Interviewer: The target is an RloB domain-containing protein from Bacillota: MTRNKKGKKGKRKIFILVEGKTEQMYFDCLRQQLRLSNVKIKTTVMKNSGRTWIEKAKLLIENDPSFRRDKATEVFVVFDKDEFTSNELKQMFKRAEEENFGIGFSNATFEIWLLAHFEAVTAKVLSKAAITNKLEVHLKNDYIKADSDQLDKMIKNLDLAVKNARSISEINFESQSTNIGELISNIRS

The starting binder is: QLSADDIIFMHQWGVRARHSGVTVEELRAFVEAASARARAGESSPDDERELRAARAYLEFRESQ

In silico complex, binder last:
């Protein structure tokens, strides 16, 4: 890799396009709690388009005045593995690179990243029900999707979450992984 | 056809390059220099993996 060129002045403009309300609320809460004064973050929920997610994201940015992109605008698309095959994921990743989109990817679900705010997560696969049960133990309450109070509580442990997810932070189509900690580290730098 | 690992590496390389402001010309120079080192037998397996990803990324950029 060539030399990193850090030190660009000025405020970064970042769009984060997410699959669901939980991710949207998470990044909205993150922005508020971290007081990211050097970053303008705009999030939106995209309707599920299956393997055409990246094309839909491109059309949104091209056609929606509230999401006007300039050459300095950075775009991240956040989604879960869902039912996508490895070949579908390869095509989506190629398409994202053609559009200069970063990807936030969780296998199998974003909630593995949420669990990392409380405990170490590894490549040992947990079912969605197991993740929910673990979250509820830590929260001492039902897990409520897209609840800002629960997400605010989790985000207080952000630095711990990055450490807890480090062993699975590389994107992986075939096993439990989440690169959301790396995406957040990018936003903060 | 790139493997899943190569696609992932290419993507991660692209995100870092854009964050750091690497131009296509700088990328091309990197690929040329890394290729020369590989031909001279001066590349580790990690260096060769990075070269493969960087070359794939350059190819996408030049085909746009």
């Amino acid at each position: 890799m060539t030399r990193n060129k850090k030190g660009k002045k000025g405020k970064r403009k970042i769009f984060i396009l997410v699959e669901g309300k939980t991710e949207q609320m998470y990044f909205d809460c993150l922005r508020q709690q971290l007081r990211l004064s050097n970053v303008k973050i705009k999030t939106t929920v995209m309707k599920n388009s299956g393997r055409t997610w990246i094309e839909k994201a491109k059309l949104l940015i091209e056609n929606d005045p509230s999401f006007r992109r300039d050459k300095a605008t950075e775009v991240f698309v956040v989604f879960d593995k869902d039912e996508f095959t490895s070949n579908e994921l390869k095509q989506m990743f190629k398409r994202a690179e053609e559009e200069n989109f970063g990807i936030g990817f969780s296998n199998a679900t974003f909630e593995i990243w949420l669990l990392a705010h409380f405990e170490a997560v590894t490549a040992k696969v947990l079912s969605k029900a197991a993740i929910t049960n673990k979250l509820e133990v830590h929260l001492k309450n039902d897990y409520i999707k897209a609840d800002s109070d629960q997400l605010d509580k989790m985000i207080k442990n952000l630095d711990l979450a990055v450490k807890n997810a480090r062993s699975i932070s590389e994107i992986n189509f075939e096993s439990q992984s989440t690169n959301i900690g790396e995406l957040i580290s990018n936003i903060r730098s | 056809q790139l493997s899943a690992d190569d696609i992932i590496f290419m993507h991660q390389w692209g995100v870092r390059a854009r964050h750091s402001g690497v131009t296509v010309e700088e990328l091309r120079a990197f690929v040329e220099a890394a290729s020369a080192r590989a031909r001279a037998g001066e590349s580790s397996p990690d260096d060769e993996r990075e070269l493969r990803a960087a070359r794939a990324y350059l190819e996408f950029r030049e085909s746009q």

Designer: Every structure and outcome here is a prediction, with no measured affinity behind it.

Interviewer: How does the mutant with I8A, H11N and F30R fare?

Designer: It scores far below the starting design, our reference. On the binder's first helix, Ile8 lies against target Ile171 and Phe173, while His11 meets target Phe93 and hydrogen-bonds to Glu97 and the Ile103 backbone. Phe30, on the second helix, touches target Met1. The mutant has no reliable placement, perhaps through lost hydrophobic contact and hydrogen bonds, but the swaps can't be judged separately.

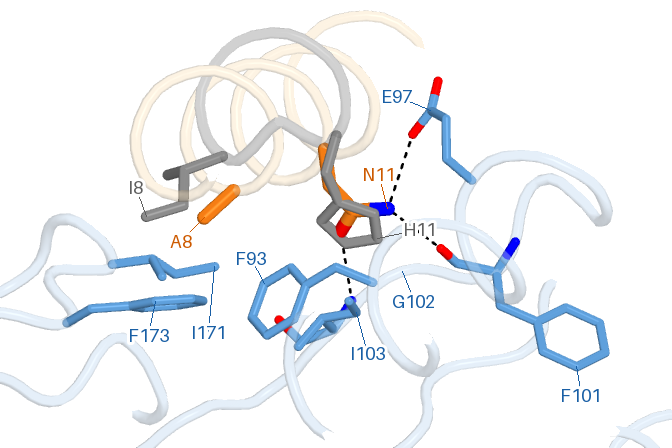
H11N and I8A are shown near Phe93, Glu97, Ile171 and Phe173, with old side chains gray, new ones orange and target residues blue. Each close-up shows one of several predicted models, with close polar atoms joined by dashes; the text goes by what most predictions agree on, which may be fewer bonds.

Interviewer: What about I8M, Y57H and R61N?

Designer: Also far below the reference, with no dependable pose. Methionine puts a longer, more flexible chain where Ile8 meets the target's hydrophobic patch. On the third helix, Tyr57 rests against target Glu97 in the reference, while Arg61 has no lasting partner. The contacts don't reveal which swap matters.

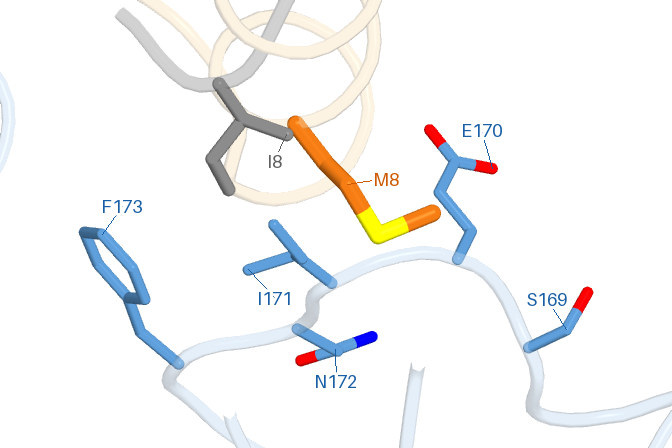
I8M is overlaid on the reference pose beside target Ile171 and Phe173.

Interviewer: And I7V, I8V and H19R?

Designer: This mutant scores about level with the reference, which stays. Valine retains isoleucine's branched shape: Val7 keeps target Lys90 and Phe93 but loses Lys94, and Val8 keeps Ile171 and Phe173. Where His19 hydrogen-bonds to target Ser189, Arg19 bonds to that residue's backbone, but brings its positive charge close to target Arg12. Binder Glu26 also loses its salt bridge to target Lys5. Together, these changes seem tolerated.

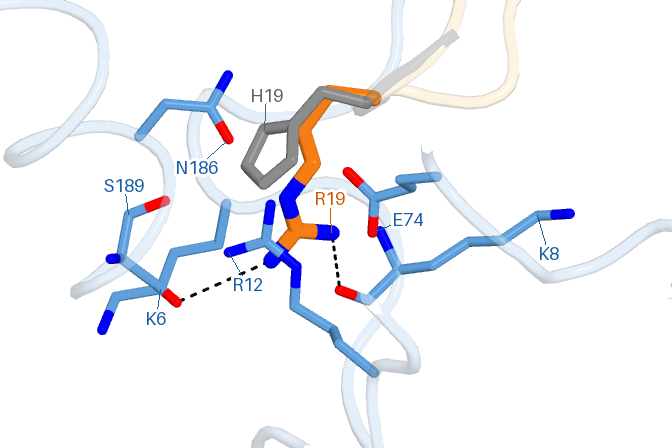
H19R appears with target Arg12, Glu74 and Ser189.

Interviewer: What happens with I7L, G14Q and R49K?

Designer: It scores far below the reference and can't be placed with confidence. Leucine alters the branching where Ile7 fits against target Lys90, Phe93 and Lys94. Glutamine adds a side chain where Gly14 skims target Glu97, so crowding is possible. Arg49, on the third helix, only brushes target Glu170. Any of the swaps could contribute.

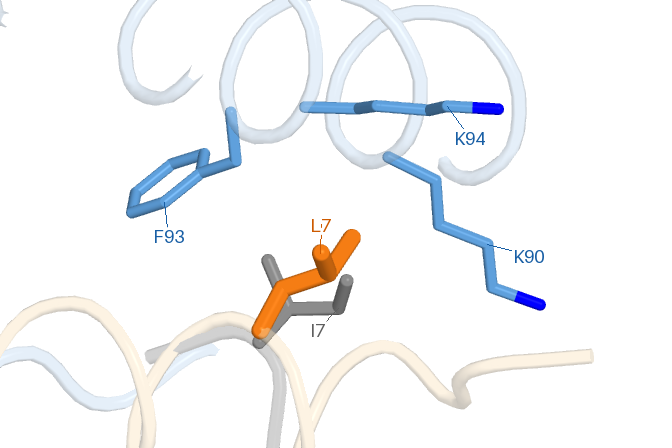
I7L is shown beside target Lys90, Phe93 and Lys94.

Interviewer: How does R18W do alone?

Designer: Far below the reference. Arg18, on the first helix, forms a salt bridge with target Glu97 and leans on Asn100. Tryptophan is bulky and uncharged, and no convincing pose emerges. In this design, losing the salt bridge is a plausible cause.

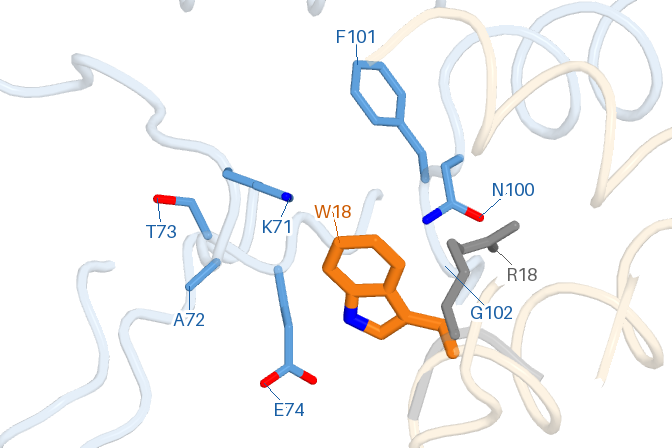
R18W is drawn with target Lys71, Thr73, Glu74 and Asn100.

Interviewer: And H19N with F30V?

Designer: That pair scores far below the reference, and its position on the target is uncertain. Asparagine may fall short of His19's partner, target Ser189, and valine offers target Met1 less surface than Phe30 does. Either or both could be responsible.

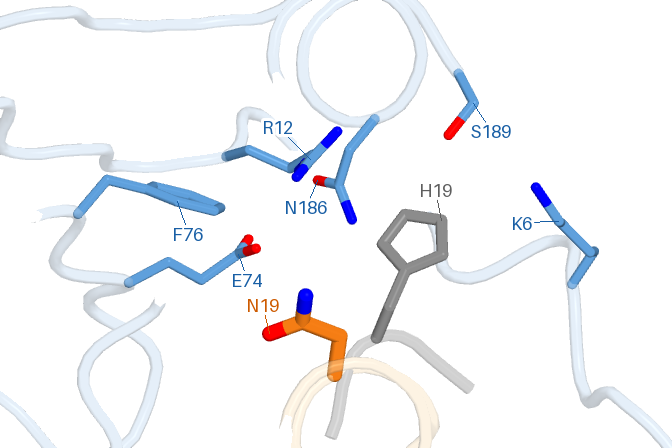
H19N is laid onto the reference pose near target Glu74 and Ser189.

Interviewer: What do A4W and H19Y give?

Designer: Another mutant far below the reference, without a trustworthy pose. Ala4, early in the first helix, tucks against target Lys90 and Phe173, where tryptophan may not fit. Tyrosine could also disrupt His19's hydrogen bond to target Ser189.

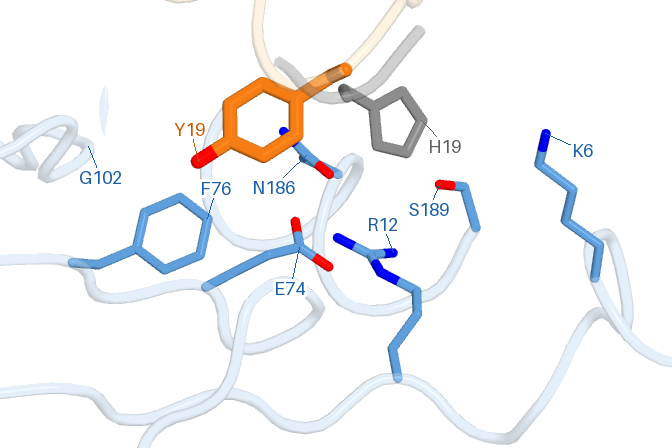
H19Y appears among target Arg12, Glu74, Phe76 and Ser189.

Interviewer: How about H11R and W13L?

Designer: They score far below the reference, and the placement is unresolved. His11 fits against target Phe93, Gly102 and Ile103 while making hydrogen bonds, a geometry that long, charged arginine may not reproduce. Binder Trp13 has no consistent target contact, but it could support the fold, so its swap may matter too.

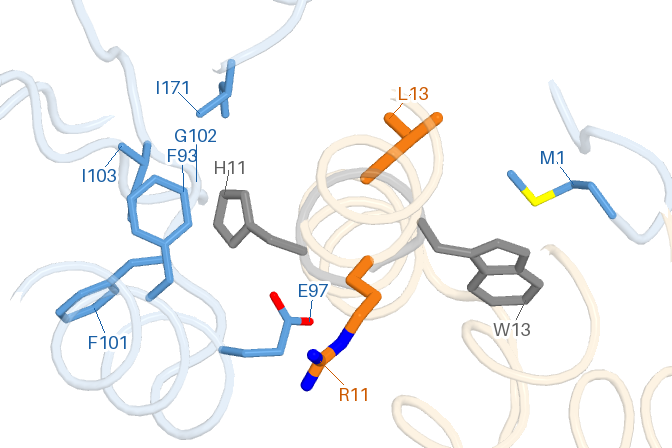
H11R and W13L are overlaid on the reference pose with target Met1, Phe93, Glu97 and Ile103.

Interviewer: What does Y57Q do?

Designer: It scores above the reference and takes its place. Tyr57 lies against target Glu97, whereas Gln57 hydrogen-bonds to target Asn100. Binder Val22, in a loop, also gains contact with target Met1. A smaller side chain whose amide can donate and accept hydrogen bonds probably suits this polar surface better.

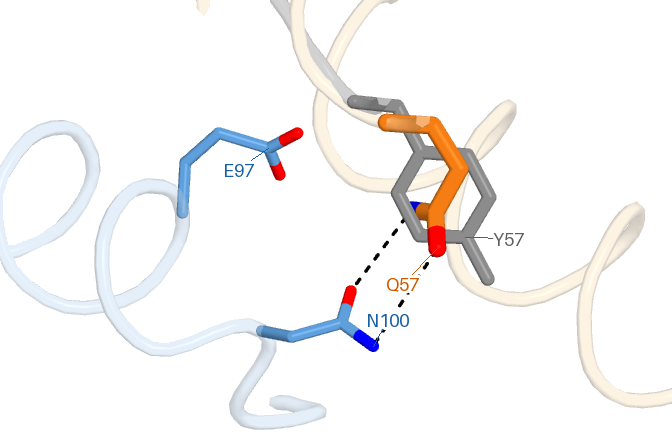
Y57Q is shown near target Glu97 and Asn100, with the old binder laid onto the new pose.

Interviewer: From there, what about I7V, Q57H and F60S?

Designer: This mutant scores above the reference, so all three swaps carry forward. Val7 preserves contact with target Lys90 and Phe93. His57 gives up the hydrogen bond and only grazes target Glu97 and Asn100. On the third helix, Phe60 contacts target Arg69, Glu99 and Asn100, whereas Ser60 meets Glu98. Binder Arg18 gains a hydrogen bond to the target's Thr73 backbone. Removing an oily ring from charged surroundings may help, though no swap is isolated.

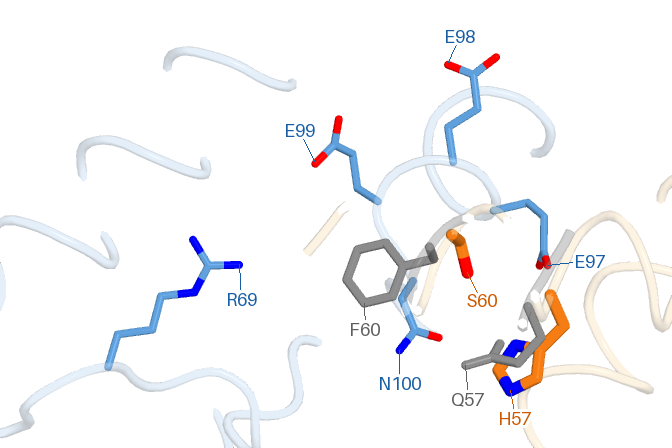
F60S and Q57H appear with target Arg69 and Glu97 through Asn100.

Interviewer: And S60L?

Designer: It scores far below the reference. Leu60 touches target Asn100 instead of Glu98, and binder Arg18 loses its bond to the target's Thr73 backbone. New hydrogen bonds, from binder His11 to target Glu97 and from the binder's Gly21 backbone to target Lys5, don't compensate. As a lone swap, it suggests that position 60 favors a small polar side chain over a larger hydrophobic one.

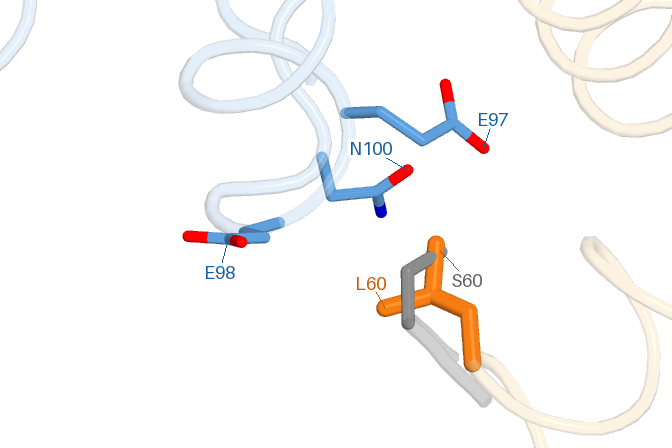
S60L is drawn beside target Glu97, Glu98 and Asn100.

Interviewer: Where do I8A, M10F and H57R land?

Designer: Far below the reference, with no settled pose. Alanine removes most of the side chain that meets target Ile171 and Phe173. Phenylalanine puts a rigid ring where Met10 touches target Glu97, and arginine lengthens a residue that only skims Glu97 and Asn100. Both mutants containing I8A fare poorly, but each carries other swaps.

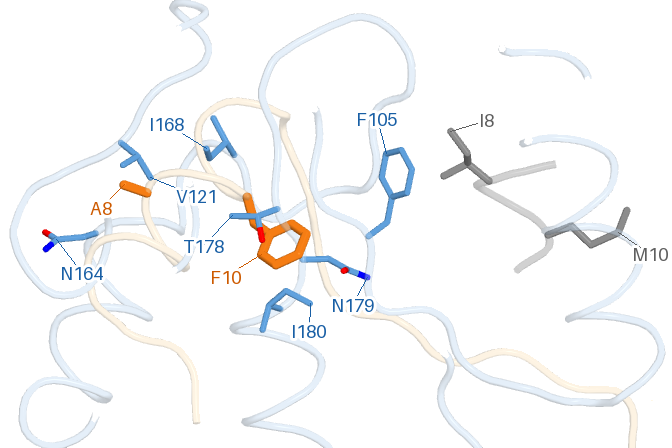
M10F and I8A are overlaid on the reference pose, with target Phe105, Ile168 and Ile180 among the residues drawn.

Interviewer: What about Q12K together with R18W?

Designer: The pair scores above the reference and becomes the new one. Gln12, on the first helix, lightly touches target Glu170 and Ile171, while Lys12 has no stable partner. Trp18 keeps target Asn100 but gives up arginine's contact with Glu74 and its bonds to the Lys71 and Thr73 backbones.

Contacts shift along the helix. Binder Ile8 gains target Phe93 as Val7 loses it, and binder Ala4 loses target Lys90. His11 gains contact with target Ala96 and Glu97 but loses its bond to Ile103.

R18W alone scores far below the start, where Arg18 has a salt bridge to target Glu97. Here that bridge is already absent, which may make arginine easier to replace, although Q12K could also account for the difference.

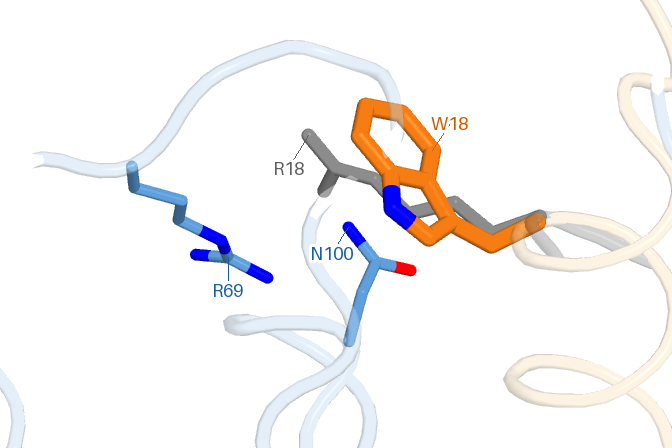
R18W is shown near target Arg69 and Asn100, with the old binder laid onto the new pose.

Interviewer: How do A4S, I8P and L27K fare?

Designer: They score far below the reference, leaving the pose in doubt. Proline lacks the backbone hydrogen a helix uses, and may distort the stretch where Ile8 meets target Phe93, Ile171 and Phe173. Serine adds polarity where Ala4 touches that same Phe173, and lysine adds charge where Leu27, on the second helix, grazes target Met1. Their effects can't be separated.

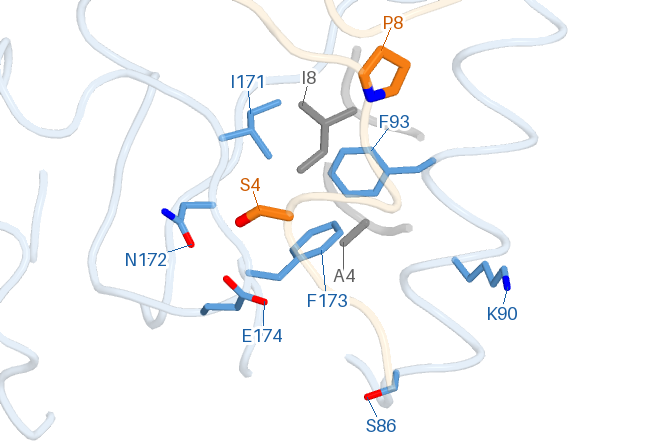
A4S and I8P appear with target Lys90, Phe93, Ile171 and Phe173.

Interviewer: And V7F with V22M?

Designer: That mutant scores far below the reference and has no reliable placement. Val7 sits against target Lys90, and Val22 against target Met1. Both replacements are larger, so crowding at either site is possible.

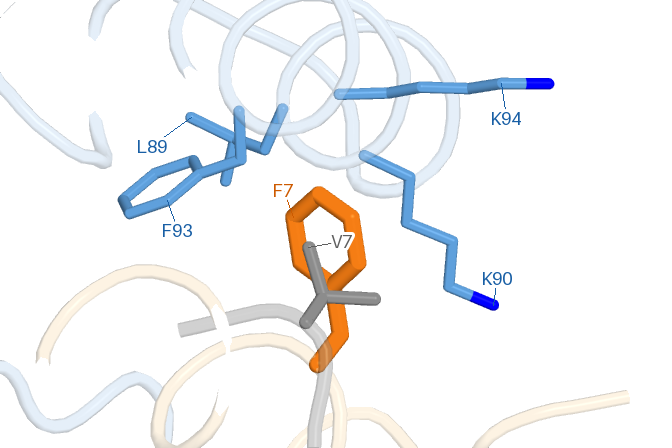
V7F is drawn beside target Leu89, Lys90, Phe93 and Lys94.

Interviewer: Which design is best overall?

Designer: The one carrying I7V, Q12K, R18W, Y57H and F60S relative to the start. It scores far above the start, with a confidently predicted interface. Its sequence is: QLSADDVIFMHKWGVRAWHSGVTVEELRAFVEAASARARAGESSPDDERELRAARAHLESRESQ

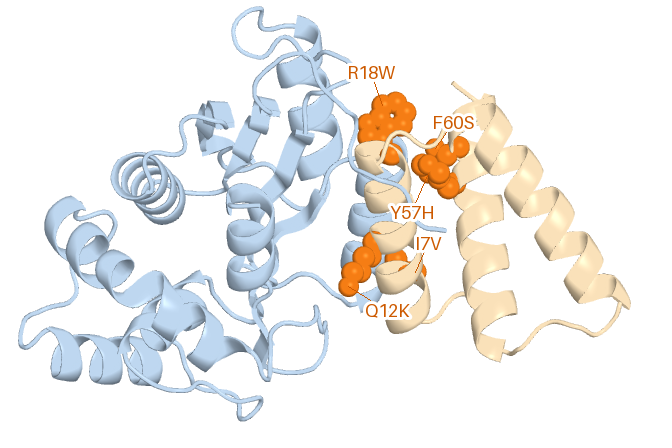
The final complex has the target in pale blue and the binder in pale orange, with side chains that differ from the start as orange spheres.

Interviewer: So what does this target want from a binder?

Designer: The predictions favor a first helix with compact hydrophobic side chains: Ala4 against target Phe173, valine or isoleucine at 7 against Lys90, and a similarly branched residue at 8 against Ile171 and Phe173. They favor keeping His11, which nestles between target Phe93, Glu97 and Ile103 and hydrogen-bonds to the Phe101 backbone. Further along, binder Val15 and Trp18 cover target Asn100, though tryptophan is favored only alongside the other swaps, and His19 meets target Glu74.

On the third helix, they favor modest polar residues: glutamine or histidine at 57, where the final His57 hydrogen-bonds to target Glu97, and serine at 60. Binder Trp13, Val22 and Phe30 give target Met1 hydrophobic neighbors, while binder Glu26 pairs with target Arg3.

The clearest things to avoid are leucine at 60 and tryptophan at 18 while arginine there holds a salt bridge. Combined swaps also argue, less firmly, against aromatic bulk at 4 or 7, alanine or proline at 8, and replacing His11 or Phe30.